# Mutational analysis of a minibinder against a Streptomyces MftR C-terminal domain-containing protein

The target is an MftR C-terminal domain-containing protein from an unclassified Streptomyces.

Target sequence: MLVEELVGHPVDEPLSSAVQASLASSASARWLADPERARRLVRGMGSVPAIRMRWLAAGREMQDQLVPALAARKGAPENSMEVRLPACVLFDAIGVAMERWVWQDEPEDVAELTRRALHYLRIDE

Starting binder sequence: SALKVLKEFKELLEDNGYSKEAIDVVEYAIEKLENGDEDSDEMFELYDRIMKLFYYLPFFGKP

In silico complex, binder last:
């Protein structure tokens, strides 16, 4: 959904809008319908070393899936820093927001945490 | 434990009407663990597939 949102989102609109649209999707709404169940599961997966190792490795492949969409959006080569840095930063910002969300005692809205992370990094400037 | 975590994930996928293909990947990993296969190359590949599926739910997943 995020890759599809980046491809379809107007290039003159902020990247953060595409991220928020992905979080508002029906797929995300299903996953977040029972947020305590979701948070417990994410914490559980992160607590098993073999799972956590593969979680980190899979994240690299998910970053690579953002690259073609970001390159098309910017009109720049896929191997350029102009494309590769935003792919890494965007993915890791989302990851930090999710990790914070699952470990908070009184969790904030995951969409708000994600918006704050992207704003802190000035992703739309 | 890994087994408990994967069983909870399978239940979440079932309760939310995810594809049979997704549920079968998790089920196969559960069967491998129940048969004592915890650290084979195949088991680690199943974890990779499961983590990619897990990443798809909030941001990258399809209904």
């Amino acid at each position: 959904m995020l890759v599809e949102e980046l491809v379809g989102h107007p290039v003159d609109e902020p990247l953060s809008s595409a991220v928020q649209a992905s979080l508002a999707s029906s797929a995300s709404a299903r996953w977040l319908a029972d947020p305590e169940r979701a948070r417990r599961l994410v914490r559980g997966m992160g607590s098993v070393p073999a799972i956590r190792m593969r979680w980190l490795a899979a994240g690299r492949e998910m970053q690579d899936q953002l690259v073609p969409a970001l390159a098309a959006r910017k009109g720049a080569p896929e191997n350029s820093m102009e494309v590769r840095l935003p792919a890494c930063v965007l993915f890791d910002a989302i990851g930090v927001a999710m990790e914070r969300w699952v470990w908070q005692d009184e969790p904030e809205d995951v969409a708000e945490l994600t918006r704050r992370a992207l704003h802190y990094l000035r992703i739309d400037e | 434990s890994a087994l408990k975590v994967l069983k909870e994930f399978k239940e979440l996928l079932e309760d939310n009407g995810y594809s049979k293909e997704a549920i079968d990947v998790v089920e196969y990993a559960i069967e491998k663990l129940e048969n004592g296969d915890e650290d084979s190359d195949e088991m680690f590949e199943l974890y990779d597939r499961i983590m990619k599926l897990f990443y798809y739910l909030p941001f990258f997943g399809k209904p």

All structures and binding outcomes here are computed, and none has been checked by experiment.

## Trial 1: E8Y+N16E+F54R

In binder helix 1, Glu8 grazes target Arg37 and Leu41, and the Asn16 backbone hydrogen-bonds to target Arg30. Phe54, in binder helix 3, rests against target Trp31, Leu41, Val42 and Met45. Variant E8Y+N16E+F54R is predicted to behave as a severely compromised binder. It has no reliable bound structure, but placing a charged arginine in this hydrophobic patch is a likely cost.

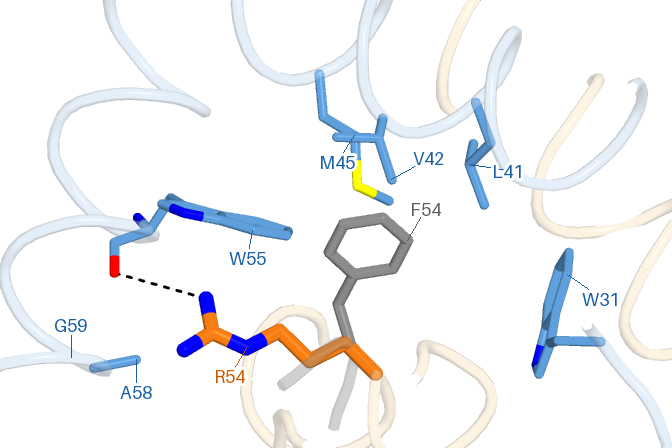
F54R, with the old side chain in gray, the new one in orange and target residues, including Trp31, Leu41, Val42 and Met45, in blue. Each close-up shows one of several predicted models, with close polar atoms joined by dashes; the text follows the consensus of the predictions, so the two can differ.

## Trial 2: E8Y+D48N+Y55K

E8Y now accompanies two helix 3 mutations. Binder Asp48 forms a salt bridge with target Arg54, while binder Tyr55 hydrogen-bonds to target Trp55 and contacts target Ala58, Gly59, Met62 and Phe91. Assessed computationally, the variant greatly underperforms the running best. Its contacts are uncertain, though asparagine lacks the charge for the bridge and lysine is probably a poor replacement for a closely surrounded ring.

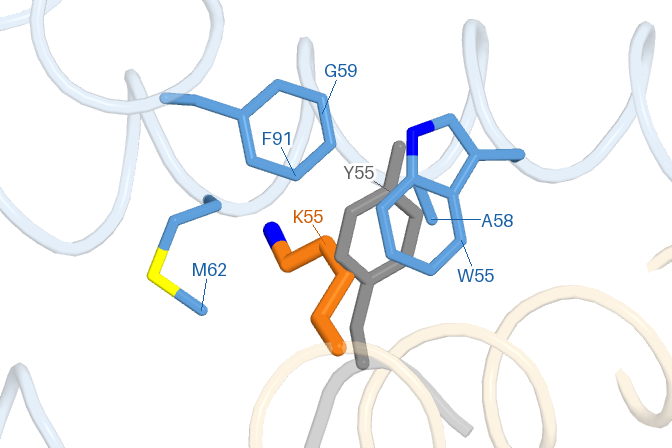
Y55K with target Trp55, Ala58, Gly59, Met62 and Phe91.

## Trial 3: D48A+K52R+L57M

Along binder helix 3, Asp48 and Lys52 form salt bridges with target Arg54 and Glu61, respectively, and Leu57 touches target Trp31. If tested, D48A+K52R+L57M is expected to come out behind the running best. Binder Arg52 and Met57 keep those partners, but Ala48 only brushes the target, and Tyr55 and Phe59 lose hydrogen bonding. The missing Asp48 bridge is a plausible cause.

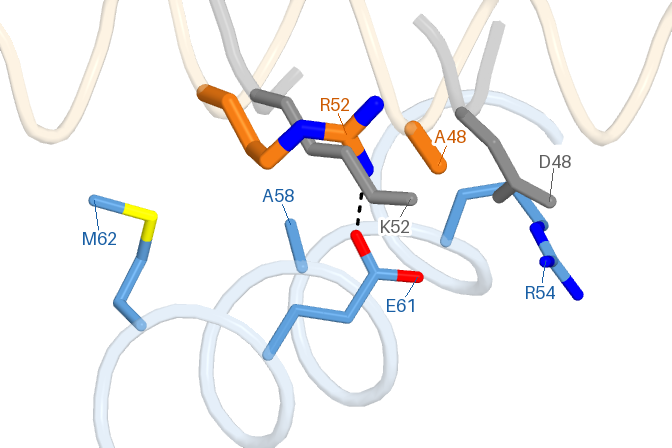
K52R and D48A with target Arg54, Ala58, Glu61 and Met62.

## Trial 4: F9Y+D48I

Binder Phe9, in helix 1, lies against target Leu41 and Met45, and binder Asp48 pairs with target Arg54. In the computational screen, F9Y+D48I is predicted to weaken binding. The tyrosine keeps the same neighbors, and the isoleucine meets target Arg54, Ala57 and Ala58. Nonpolar contact apparently does not make up for the charge pair, although the added hydroxyl may also contribute.

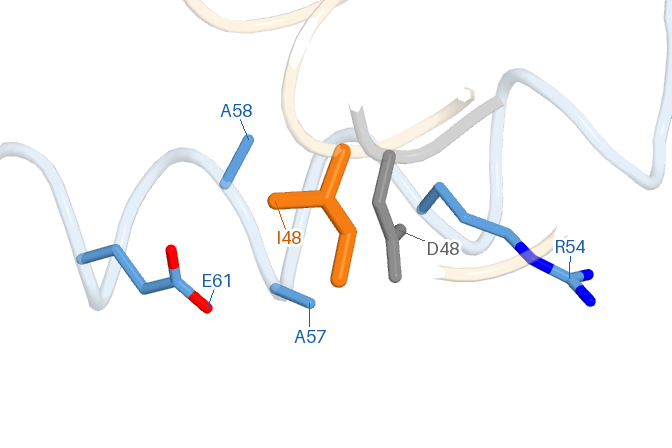
D48I with target Arg54, Ala57, Ala58 and Glu61.

## Trial 5: N16D+D48V

These mutations replace binder Asn16, whose backbone bonds to target Arg30, and binder Asp48, the partner of target Arg54. With N16D+D48V, predictions suggest the binder may well bind less avidly. No dependable placement emerges. Every replacement of Asp48 so far removes its charge and occurs in a poorer variant, which suggests that the acid matters, though it is never changed alone.

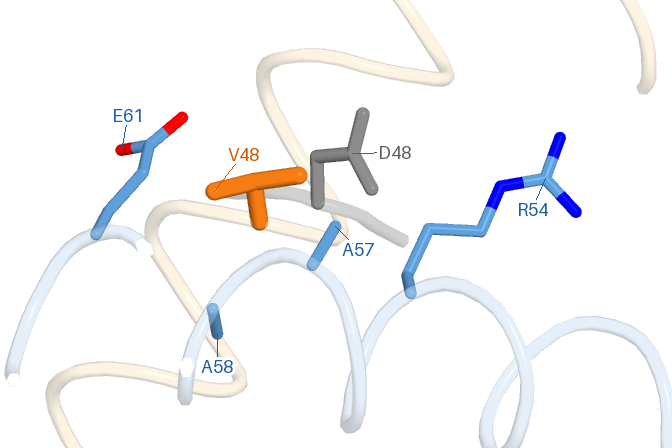
D48V with target Arg54, Ala57, Ala58 and Glu61.

## Trial 6: F54L+F60Y

Binder Phe54 occupies the patch around target Trp31 and Met45. Binder Phe60, at the end of helix 3, sits among target Leu2, Val3, Met62, Leu66 and Phe91. Variant F54L+F60Y is modeled as a compromised binder, with an uncertain position on the target. Leucine may underfill the first site, or the tyrosine hydroxyl may be unwelcome in the nonpolar second one.

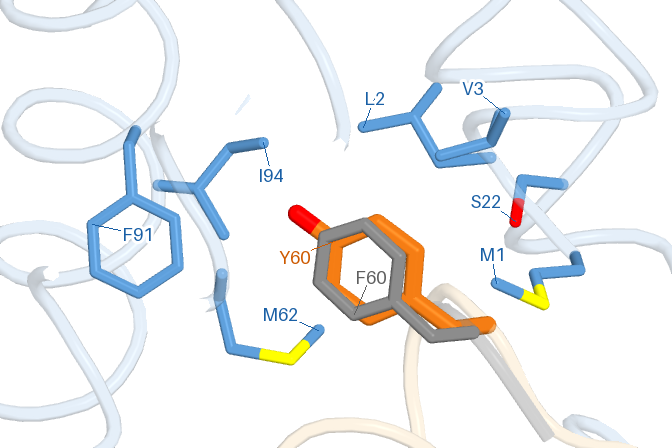
F60Y with target residues including Leu2, Val3, Met62 and Phe91.

## Trial 7: Y18F+F54Y+Y55H

Binder loop residue Tyr18 touches target Arg30, while binder Phe54 and Tyr55 fill neighboring, largely hydrophobic sites. Assessed in the model, Y18F+F54Y+Y55H performs about like the running best, which remains the starting design.

Binder Phe18 adds contact with target Trp31, and binder Tyr54 trades target Leu41 for Trp55. Binder His55 retains only target Ala58 and loses the tyrosine's hydrogen bonds. Gains at the first two positions may offset a loss at the third.

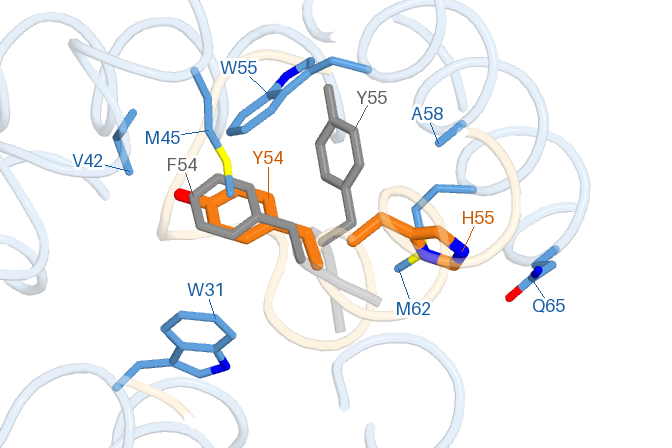
F54Y and Y55H with target residues including Trp31, Met45, Trp55 and Ala58.

## Trial 8: E8I+F54W

Binder Glu8 makes only marginal contact with target Arg37 and Leu41, and binder Phe54 meets target Trp31, Leu41, Val42 and Met45. If tested, E8I+F54W is expected to come out ahead of the running best, and both mutations are carried forward.

Binder Ile8 settles against target Arg37 and Leu41, while binder Trp54 contacts target Met45, Trp55 and Met98. Binder Glu11 gains a salt bridge to target Arg37, although binder Phe9 loses target Met45. A nonpolar residue beside the target leucine and a larger ring between the methionines could each improve the fit, and their effects cannot be separated.

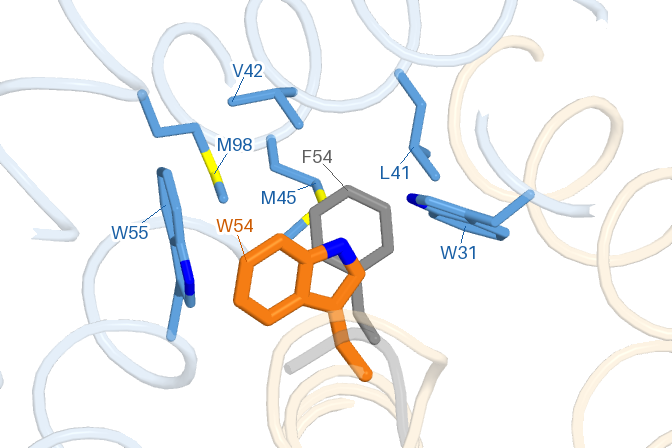
F54W with target Trp31, Leu41, Val42, Met45, Trp55 and Met98.

## Trial 9: F9L+Y55N+Y56R

In the new running best, Phe9 touches target Leu41, Tyr55 hydrogen-bonds to target Trp55, and Tyr56 leans on target Met62. In the screen, F9L+Y55N+Y56R is predicted to weaken binding. Binder Leu9 preserves its contact, but Asn55 reaches only target Ala58, Arg56 has no lasting partner, and Trp54 loses target Met98. Removing the two helix 3 rings probably leaves hydrophobic target surface uncovered.

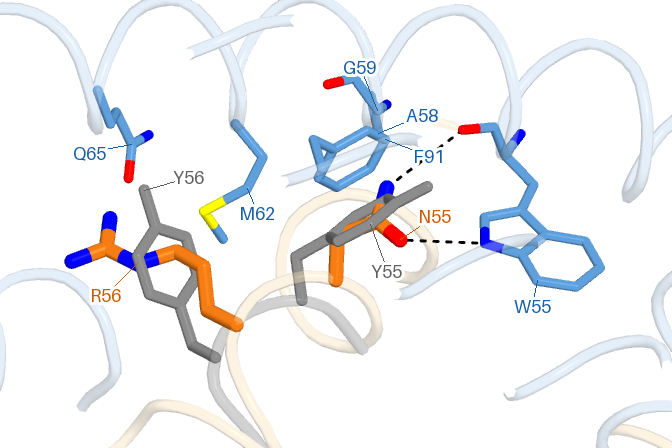
Y55N and Y56R with target residues including Trp55, Ala58, Met62 and Gln65.

## Trial 10: Y47K+K62R

Binder Tyr47, in helix 3, covers target Ala50, Ile51 and Arg54, while binder loop residue Lys62 skims target Met1. With Y47K+K62R, the binder may well bind far less avidly, according to the prediction. The bound arrangement is unresolved. K62R is conservative and peripheral, so the likelier cause is Y47K, which removes a ring and puts a positive charge near target Arg54.

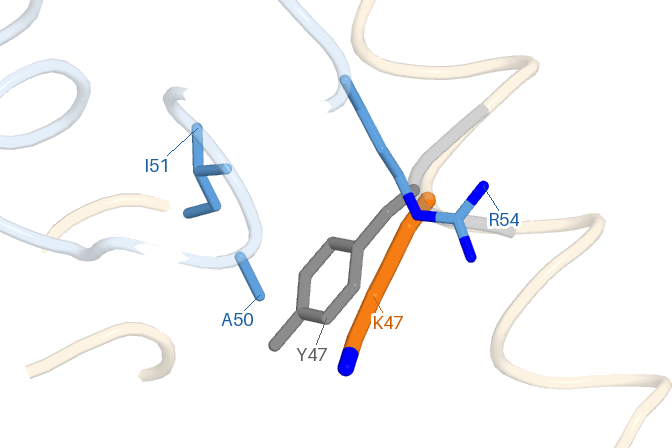
Y47K with target Ala50, Ile51 and Arg54.

## Trial 11: L12I+D15Y+L57F

In binder helix 1, Leu12 contacts target Trp31, Arg37 and Leu41, and Asp15 forms a salt bridge with that arginine. Binder Leu57 also meets target Trp31. Variant L12I+D15Y+L57F is predicted to behave as a compromised binder.

Binder Ile12 keeps its neighbors and Phe57 adds target Ala27. However, binder Tyr15 hardly reaches target Arg37, which also loses its contact with binder Ile8 and its bridge to Glu11. A loosened hold on this arginine is the likely reason.

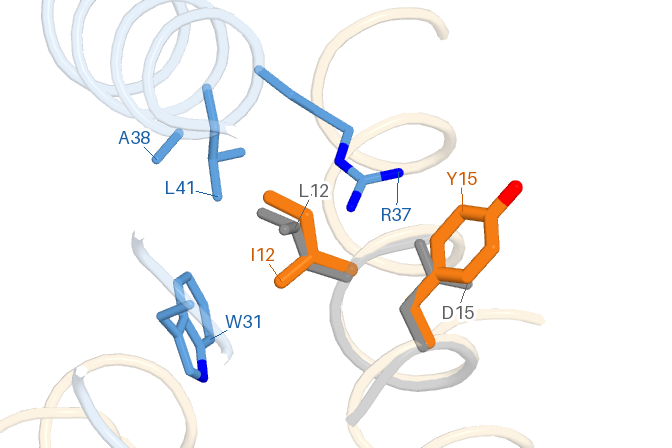
L12I and D15Y with target Trp31, Arg37, Ala38 and Leu41.

## Trial 12: V5L+F44Q

Binder Val5, in helix 1, fits against target Gly44, Met45 and Ile51, and binder Phe44, in helix 3, lies along target Arg54. Assessed computationally, V5L+F44Q underperforms the running best by a wide margin.

Binder Leu5 adds target Val48, and binder Gln44 hydrogen-bonds to target Arg54, so the local contacts do not explain the drop. Elsewhere, binder Glu11 loses its bridge and Trp54 loses target Met98, perhaps because the bulkier leucine shifts the binder.

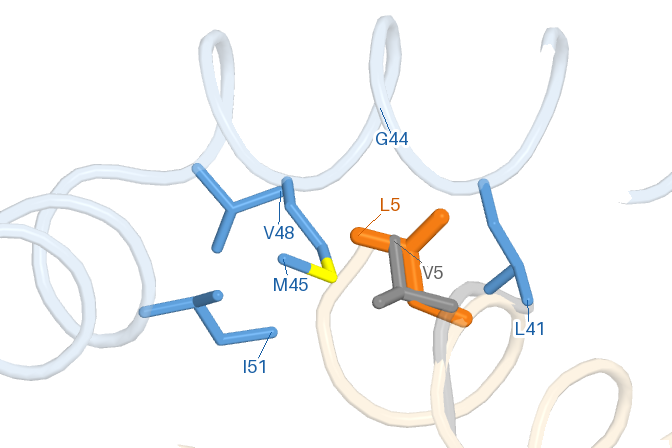
V5L with target Leu41, Gly44, Met45, Val48 and Ile51.

## Trial 13: S1V+K52Y+Y55T

The binder's terminal Ser1 lightly touches target Val48, its Lys52 pairs with target Glu61, and its Tyr55 bonds to target Trp55. If tested, S1V+K52Y+Y55T is expected to fall far behind the running best. No trustworthy complex is obtained, but tyrosine cannot supply the salt bridge, and threonine is probably too short to fill the Tyr55 site.

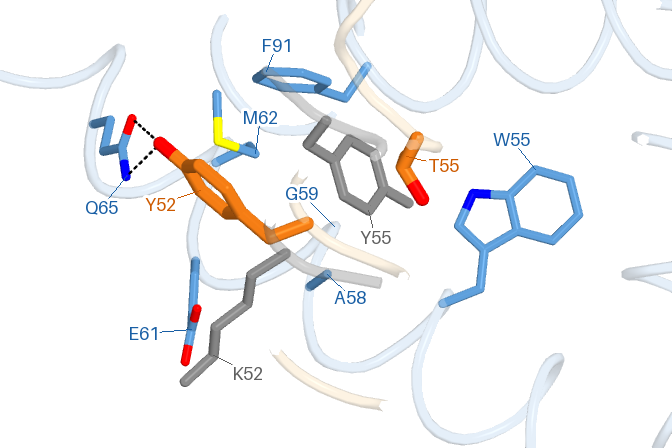
Y55T and K52Y with target residues including Trp55, Glu61, Met62 and Phe91.

## Trial 14: K52N+W54I

Binder Lys52 bridges to target Glu61, and binder Trp54 sits among target Met45, Trp55 and Met98. In the screen, K52N+W54I is predicted to weaken binding sharply. New contacts cannot be assigned, and the lost charge and the lost ring may both matter. As with F54L, the result is consistent with an aliphatic side chain being too small at binder position 54.

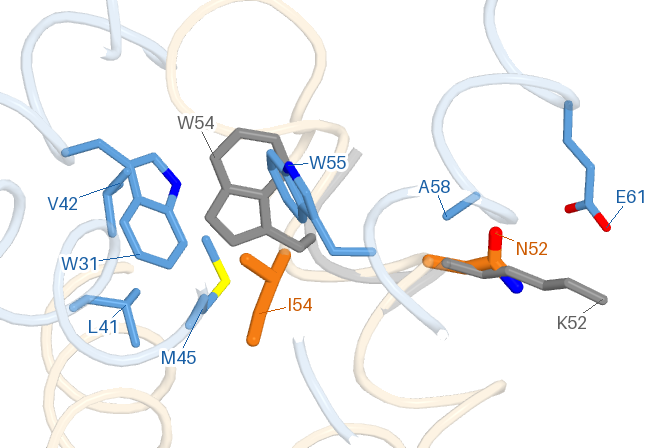
W54I and K52N with target residues including Trp31, Met45, Trp55 and Glu61.

## Trial 15: K52Y+Y55R

These mutations again replace binder Lys52, opposite target Glu61, and binder Tyr55, which spans target Trp55, Met62 and Phe91. With K52Y+Y55R, modeling suggests the binder may well bind much less avidly.

Binder Tyr52 only grazes target Glu61. Binder Arg55 touches target Ala58 and Met62 without the former hydrogen bonds, and binder Val5, Glu11 and Tyr47 also lose contacts. The target seems to favor the original order, with charge at binder position 52 and a ring at 55.

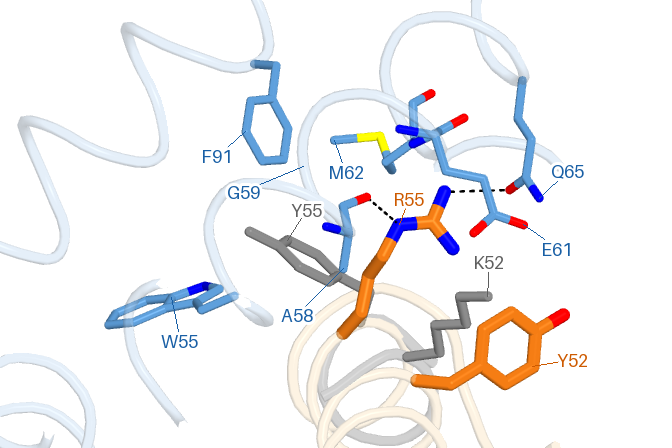
Y55R and K52Y with target residues including Trp55, Ala58, Glu61 and Met62.

## Trial 16: F44L+K52R+P58A

In binder helix 3, Phe44 contacts target Arg54 and Lys52 pairs with target Glu61. Binder Pro58 touches target Ser28 and Trp31, with a backbone hydrogen bond to the serine. Variant F44L+K52R+P58A is predicted to behave as an improved binder and becomes the running best.

Binder Leu44 only brushes target Ala50 and Arg54, while binder Arg52 keeps the bridge and binder Ala58 retains just target Trp31. Binder Ile8 gains target Arg40 and binder Phe60 gains target Gln65, although binder Val5 loses target Met45. Contacts at the mutated positions do not explain the gain, which may reflect a small reseating of the binder.

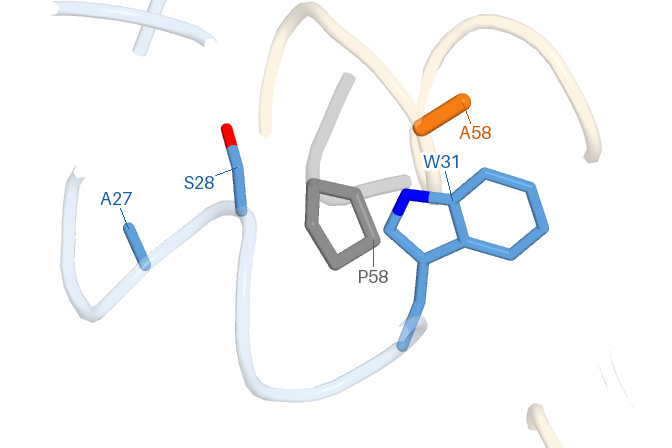
P58A with target Ala27, Ser28 and Trp31.

## Final design: E8I+F44L+K52R+F54W+P58A

The best design overall combines the mutations from trials 8 and 16 and is predicted to bind far better than the starting design.

Final binder sequence: SALKVLKIFKELLEDNGYSKEAIDVVEYAIEKLENGDEDSDEMLELYDRIMRLWYYLAFFGKP

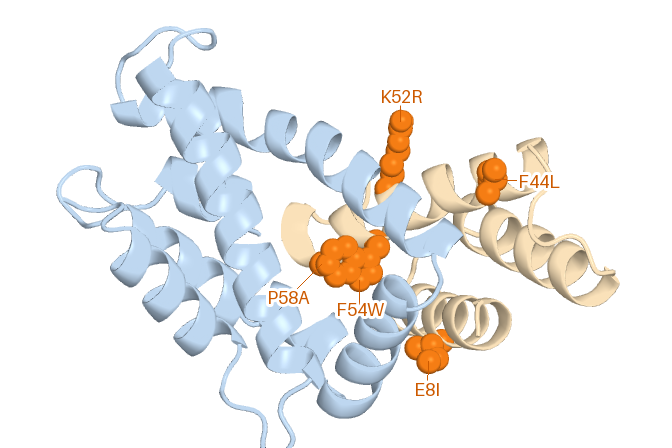
The final complex, with the target in pale blue, the binder in pale orange and side chains that differ from the start as orange spheres.

## What the predictions favor

The predictions favor an aromatic core on binder helix 3. Position 54 suits a large ring, and the final tryptophan meets target Trp31, Val42, Met45 and Met98. Position 55 suits tyrosine, which combines hydrophobic contact with hydrogen bonds to target Trp55 and Gly59, although histidine is tolerated in one combination. Binder Tyr47, Met51, Tyr56, Phe59 and Phe60 extend this surface, and Val5, Ile8, Phe9 and Leu12 form a nonpolar face on helix 1.

Around that core, the favored charges complement the target's: acids at binder positions 11 and 15 for target Arg37, and lysine or arginine at 52 for target Glu61. Binder Asp48 also appears worth keeping, although its initial bridge to target Arg54 is not among the final contacts.

The predictions disfavor removing these charges, placing aliphatic residues at binder position 54 or short polar ones at 55, and introducing a positive charge at 47, 54 or 55. V5L+F44Q is also best avoided, despite its added local contacts. Because every trial combines mutations, each single-position preference remains an inference.